The surface this binder covered on dCTP deaminase was an exposed strand edge, with a hydrophobic patch beside it and loops around it. Our starting point was a 75-residue minibinder.

The target sequence: MILSDKDIKKAIKEKEIIISPIEKDAIGSASVDLCLDGELLFYSNEDKAIDVRNPDTYSNLKKITFKDDEKIVLFPGMFVLGVTKESVELPANIAARIDGRSSLGRLGLGIHSTSGHIDPGFKGKIVLEISNINFKPIIIYKGLKICQLVFEKLESPTTIPYNEKKNARYKDVKTVEGSKL

The starting binder: MEIDLKNGILKIGKVIFLFTAENVDELYGSEEPKDEDDFEIEFDEDDDTYTFSVGGYKVTYDEEKNEITQEKEEE

Here is the predicted structure of the unmutated complex.
């Protein structure tokens, strides 16, 4: 069952779901808007192909930070990793899904999260894959509403919440991170 | 002003431009080393604008108006 705005507000008030910080007007009819934080990671300009079997080929990323009064101009073809400003903590009986925003997609700004399903018991910030697939440079800002969360109540609480999983790869994410294949 | 073309980064004031390796290669051609000494930025003191070419585009940044425009370069 998807949580409505009333259900989300109740869950936050009762500290069943923790979202920190949470922007004014972030709660929609059945979602919570999340904002881009001031950090990006991107792959170096080396000519070497990424070999998914060889971590050395994808572990060397460049990190930049940017402030509230700065802007990022993504030239056509740029692919960057970003992170949400908000940290999210889910109980054992609630999962979440990350949805992109169609308004940004219509500009050619591709927003995706490969962890689009967020397990119950997850805690941390959410890493985003951001692509400029337009022919034009695209300007983005710290605090831009970049995606939204949809919350789903489980019929029964999980017995293997994410924060208790053996070998969970992205526990307590506090900053933008690259792949941990 | 910060220039790091090896990583595709150009910072002018409060604006950080991010370029692909292909954007940078199109500026200099693929036969020569890329470095900051070969990258030209023109500044117009009368208009407070920066102009440079990258990725097949002529880009103009008006610092006072905080405006960025581009024009597709021909041949």
């Amino acid at each position: 069952m998807i949580l409505s705005d009333k259900d989300i507000k109740k869950a936050i008030k009762e500290k069943e779901i923790i979202i920190s910080p949470i922007e004014k007007d972030a709660i929609g009819s059945a979602s919570v808007d999340l904002c881009l934080d001031g950090e990006l990671l991107f792959y170096s300009n080396e000519d070497k192909a990424i070999d998914v079997r060889n971590p050395d080929t994808y572990s060397n990323l460049k990190k930049i930070t940017f402030k509230d009064d700065e802007k990022i101009v993504l030239f056509p073809g740029m692919f960057v990793l970003g992170v949400t400003k908000e940290s999210v903590e889910l109980p054992a009986n609630i999962a979440a899904r990350i949805d992109g925003r169609s308004s940004l997609g219509r500009l050619g700004l591709g927003i995706h999260s490969t962890s689009g399903h967020i397990d119950p018991g997850f805690k941390g910030k959410i890493v985003l894959e951001i692509s400029n697939i337009n022919f034009k440079p695209i300007i983005i800002y710290k605090g831009l509403k970049i995606c939204q969360l949809v919350f789903e109540k489980l019929e029964s609480p999980t017995t293997i919440p994410y924060n208790e999983k053996k070998n969970a790869r992205y526990k307590d994410v506090k900053t933008v991170e690259g792949s941990k294949l | 002003m910060e220039i790091d073309l090896k990583n595709g980064i150009l910072k002018i004031g409060k604006v950080i431009f991010l370029f692909t390796a292909e954007n940078v290669d199109e500026l200099y051609g693929s036969e020569e080393p890329k470095d900051e000494d070969d990258f030209e930025i023109e500044f117009d003191e009368d208009d407070d604008t920066y102009t440079f070419s990258v990725g097949g585009y002529k880009v103009t940044y008006d610092e006072e108006k905080n405006e960025i425009t581009q024009e597709k370069e021909e041949e």

Every structure and outcome here came from computer prediction, not from an experiment.

In the starting model, the binder's third strand paired with the target's backbone from Lys71 to Phe75. From that strand, Leu18 reached into the patch formed by target Phe42, Ile64, Ile72, Leu74 and Met78, while several binder side chains gathered around target Phe75.

The first candidate, N23Q, looked like a better binder than the starting design in the prediction. Asn23, in the binder's first helix, had rested against target Phe75. Glutamine, one carbon longer, instead hydrogen-bonded to the backbone of target Pro76, so the extra reach probably helped. This became the running best.

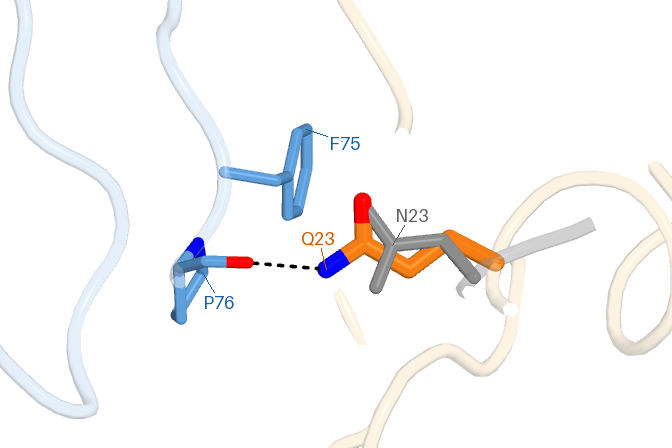
N23Q near target Phe75 and Pro76, with the old side chain gray, the new one orange and target residues blue. These views use one predicted model apiece and draw its polar contacts as dashes; the discussion ignores those that don't recur across predictions.

With D4G and L18R in place, the binder was predicted to bind far worse. Gly4, in the first strand, gave up the aspartate's salt bridge to target Lys62. Arg18 found hydrogen bonds to target Tyr43 and Asn45, but left Ile64, Ile72 and Leu74 and lost the backbone bond to Phe75. A charge probably suited that greasy patch poorly, though either mutation could have contributed.

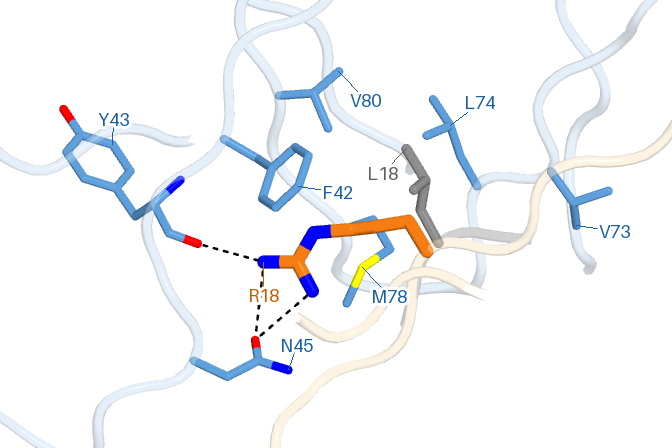
L18R with target Phe42, Tyr43, Asn45, Leu74 and Met78.

I68L was worth a look, and it didn't move predicted binding. In the binder's seventh strand, the side chain traded target Ile139 for Pro137, apparently one hydrophobic contact as good as another. Ile68 stayed.

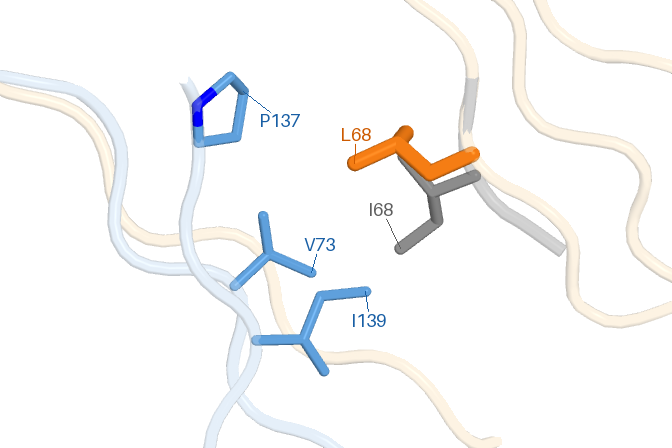
I68L with target Val73, Pro137 and Ile139.

Engineered into the running best, V59Y preserved predicted binding. Valine, in the sixth strand, had touched target Phe75, and the larger tyrosine reached Pro137 as well. However, binder Ile68 and Gln70 lost their contacts with target Ile139 and Pro137, perhaps cancelling the gain. The running best was unchanged.

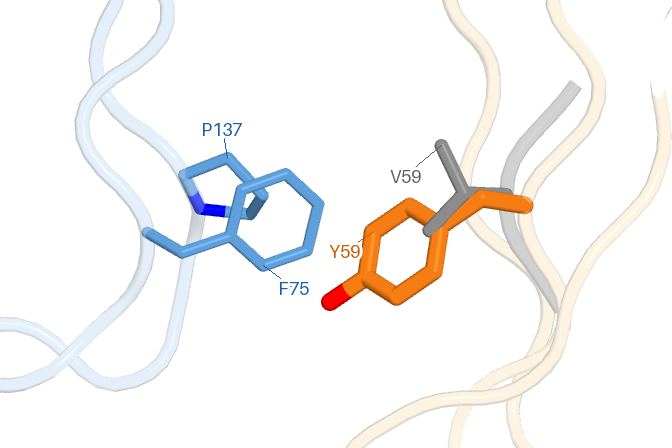
V59Y with target Phe75 and Pro137.

As for V15A together with V59Y, the binder ended up binding better in the model. Tyr59 repeated its trade, and binder Gln23 now also lay against target Phe75. Since V59Y alone had been neutral, the difference pointed to V15A, at least alongside the tyrosine. Yet alanine, in the pairing strand, touched target Lys71 just as valine had, so the contacts offered no clear explanation. Both mutations were carried forward.

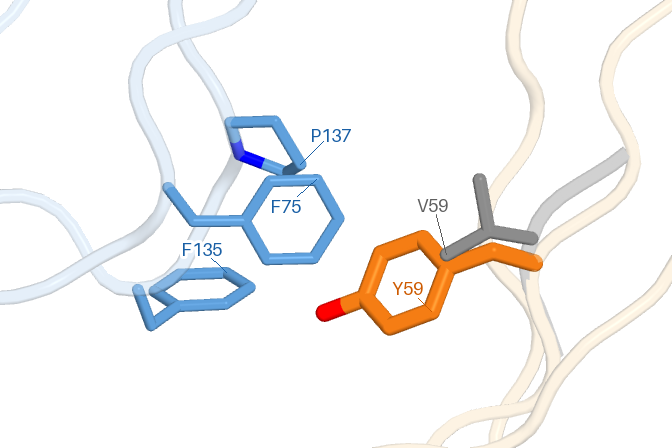
V59Y with target Phe75, Phe135 and Pro137.

For F19E, the predicted call was far worse. Binder Phe19, in the pairing strand, had sat against target Phe75, and glutamate still touched it. But replacing an aromatic ring with a carboxylate probably made this a much poorer hydrophobic contact. Phe19 stayed.

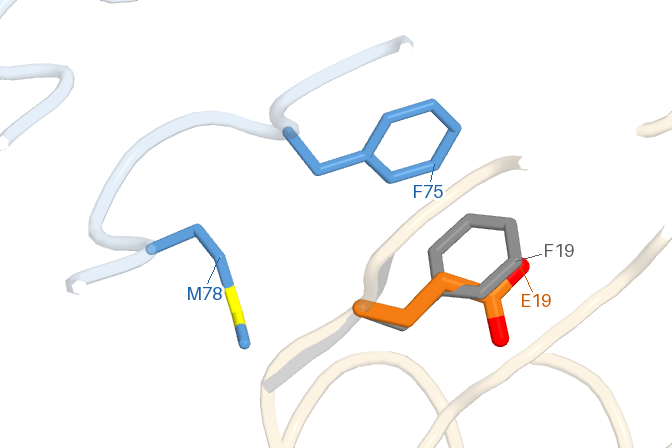
F19E with target Phe75 and Met78.

The candidate carrying D4A and Q23E looked like a worse binder than the running best in the model. Ala4 lost the salt bridge to target Lys62. Glu23 stayed against target Phe75 but lost the bond to Pro76, as expected when an amide that can donate to a backbone carbonyl becomes a carboxylate. Binder Leu18 also slipped off target Phe42 and Ile64. The two mutations' effects could not be separated, and neither was kept.

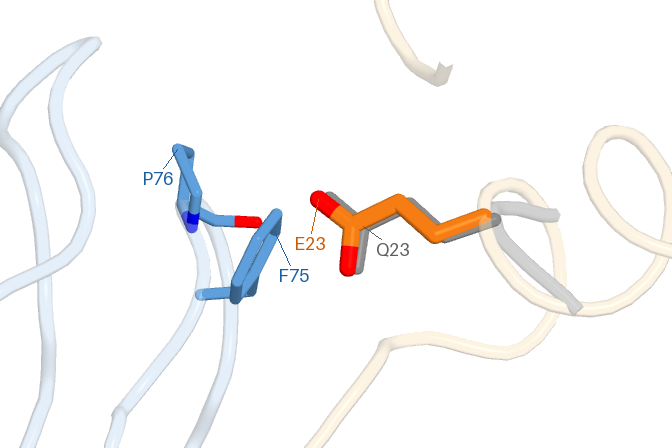
Q23E with target Phe75 and Pro76.

With A21R in place, the binder was expected to bind about the same. This position in the first helix kept its contact with target Asn45, and arginine added a salt bridge to Asp47. Such pairs often gain little when water competes for them, which may have applied here. Ala21 remained.

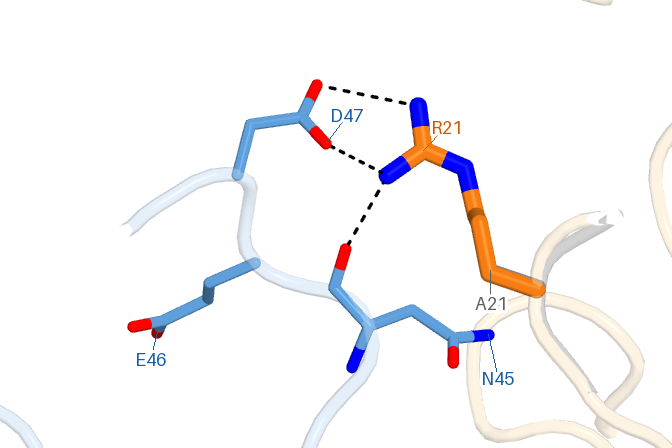
A21R with target Asn45, Glu46 and Asp47.

F17V was worth a look, and it impaired predicted binding. Both side chains reached from the pairing strand to target Val73 and Phe75, but the smaller valine presumably covered them less fully. Phe17 was retained.

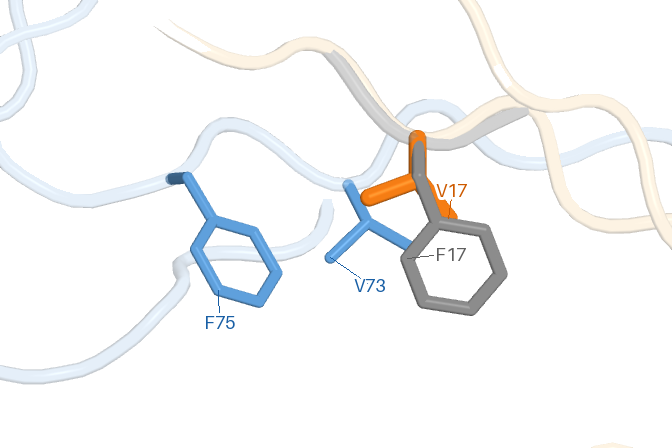
F17V with target Val73 and Phe75.

Engineered into the running best, L5V and Q70H preserved predicted binding. Binder Leu5, in a loop, had only grazed target Asn45, whereas Val5 made a backbone hydrogen bond to it. In the seventh strand, Gln70 had been bonding to the backbone of target Phe135, and histidine found no stable partner. These changes may have offset each other, or both mattered little. Neither was adopted.

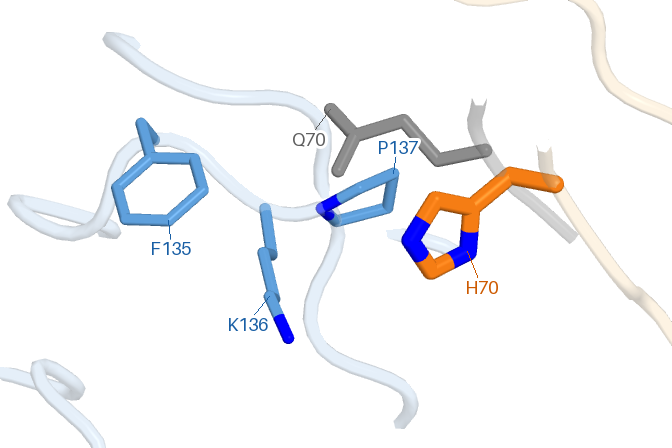
Q70H with target Phe135, Lys136 and Pro137.

As for T20W with Y59V, the binder ended up far worse in the prediction, which could no longer place it reliably. Thr20, in the loop after the pairing strand, had fitted against target Gly77 and Met78, where tryptophan may have been too bulky. But the reversion also removed the tyrosine spanning target Phe75 and Pro137, so the cause remained open. Both were dropped.

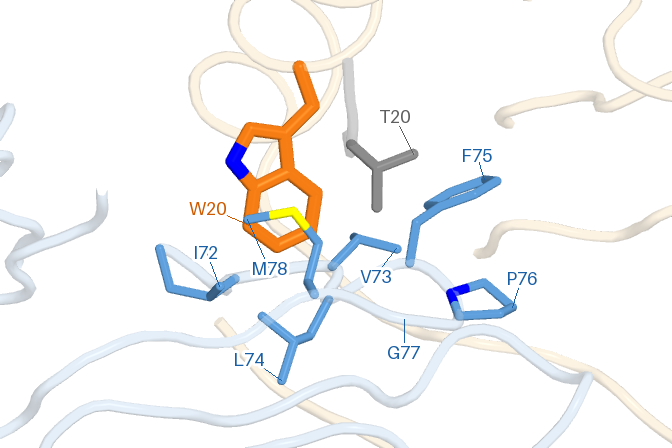
T20W laid onto the earlier design's pose, with target Phe75, Pro76, Gly77 and Met78.

For F17R with L18D, the predicted call was far worse, and no dependable bound arrangement emerged. Phe17 had covered target Val73 and Phe75, and Leu18 had filled the hydrophobic patch. Placing charges at both probably undermined the heart of the interface, and the running best stood.

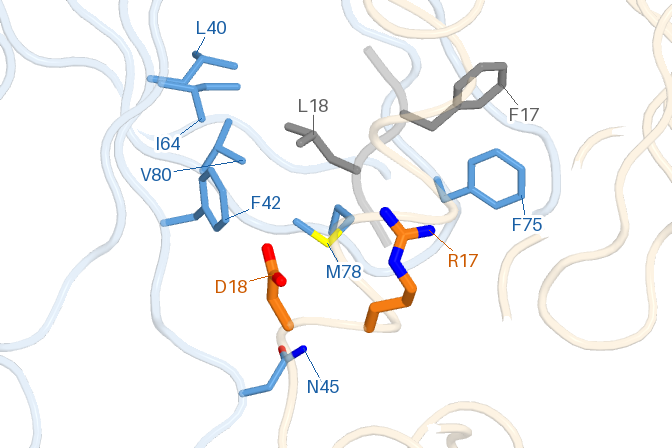
F17R and L18D laid onto the earlier design's pose, with target Phe42, Ile64, Phe75 and Met78.

The K11Y and L18M candidate looked like neither a better nor a worse binder in the model. Tyr11, in the second strand, gave up lysine's salt bridge to target Glu70 and merely brushed Ile64. Met18 kept all of leucine's contacts, backbone bonds included, and added target Val80. A flexible hydrophobic chain seemed to suit the patch, but the pair was not kept.

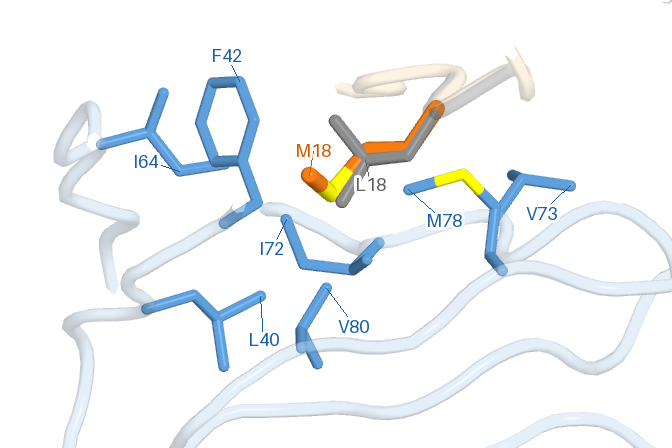
L18M with target Phe42, Ile64, Ile72, Met78 and Val80.

With Q70M in place, the binder was predicted to bind better. It gave up glutamine's hydrogen bond to target Phe135 and laid methionine along Lys136 and Pro137. That loop apparently favored nonpolar packing, which histidine had not supplied, over the polar bond. This became the running best.

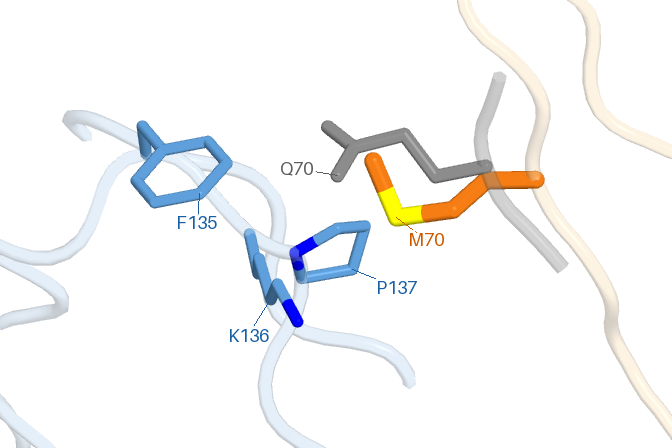
Q70M with target Phe135, Lys136 and Pro137.

A21K with Y50F was worth a look, and the pair didn't move predicted binding. Lys21 touched target Asn45 as alanine had, while position 50, in the binder's fifth strand, made no lasting target contact with either ring. Neither mutation was taken forward.

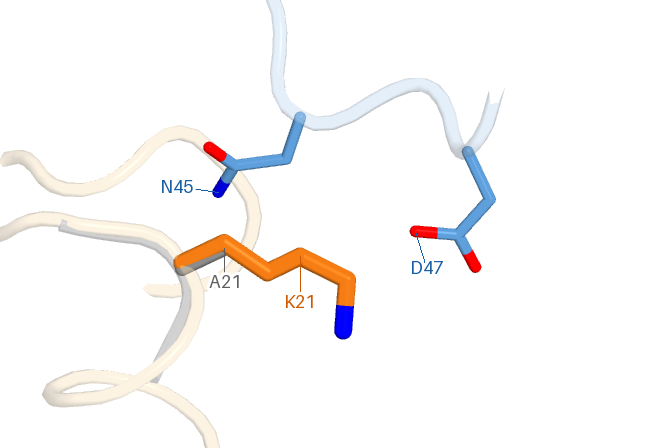
A21K with target Asn45 and Asp47.

Engineered into the running best, L18Y and Y59F greatly loosened predicted binding. Phe59 kept tyrosine's contacts with target Phe75 and Pro137. Tyr18 reached target Val80 and bonded to the backbone of Tyr43, but lost Ile64, Ile72, Leu74 and the backbone bond to Phe75, much as arginine had. A poor fit for the rigid, polar-tipped ring was the likelier cause, though it was not tested alone.

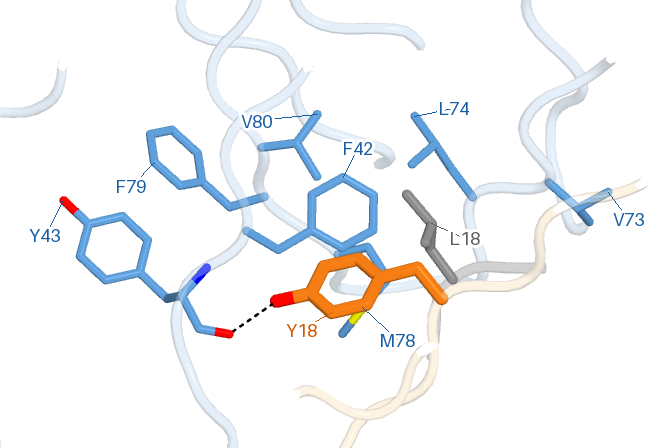
L18Y with target Phe42, Tyr43, Leu74, Met78 and Val80.

The best design overall was therefore the Q70M candidate, which also carried V15A, N23Q and V59Y. It was predicted to bind far better than the start, with a confidently modelled interface.

Its sequence: MEIDLKNGILKIGKAIFLFTAEQVDELYGSEEPKDEDDFEIEFDEDDDTYTFSVGGYKYTYDEEKNEITMEKEEE

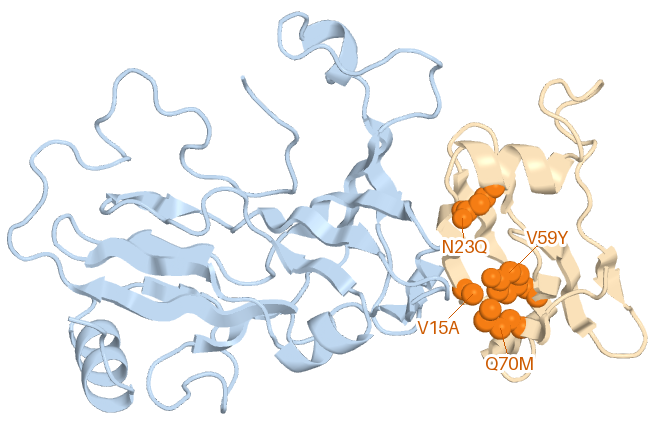
The final complex, with the target pale blue, the binder pale orange and side chains that differ from the start as orange spheres.

So what did this target want? The predictions favored a binder strand paired with target Lys71 through Phe75, with a nonpolar, non-aromatic side chain at binder position 18, leucine or perhaps methionine, filling the patch. They favored phenylalanines at binder positions 17 and 19 around target Phe75, glutamine at 23 reaching the Pro76 backbone, methionine at 70 along Lys136 and Pro137, and alanine at 15 in company with tyrosine at 59. Positive charge at binder position 21 added nothing evident.

The predictions disfavored a smaller side chain at binder position 17 and a negative charge at 19. From paired mutations, and so less certainly, they also argued against charge at 17, charge or tyrosine at 18, bulk at 20, glutamate at 23, and losing binder Asp4's salt bridge to target Lys62.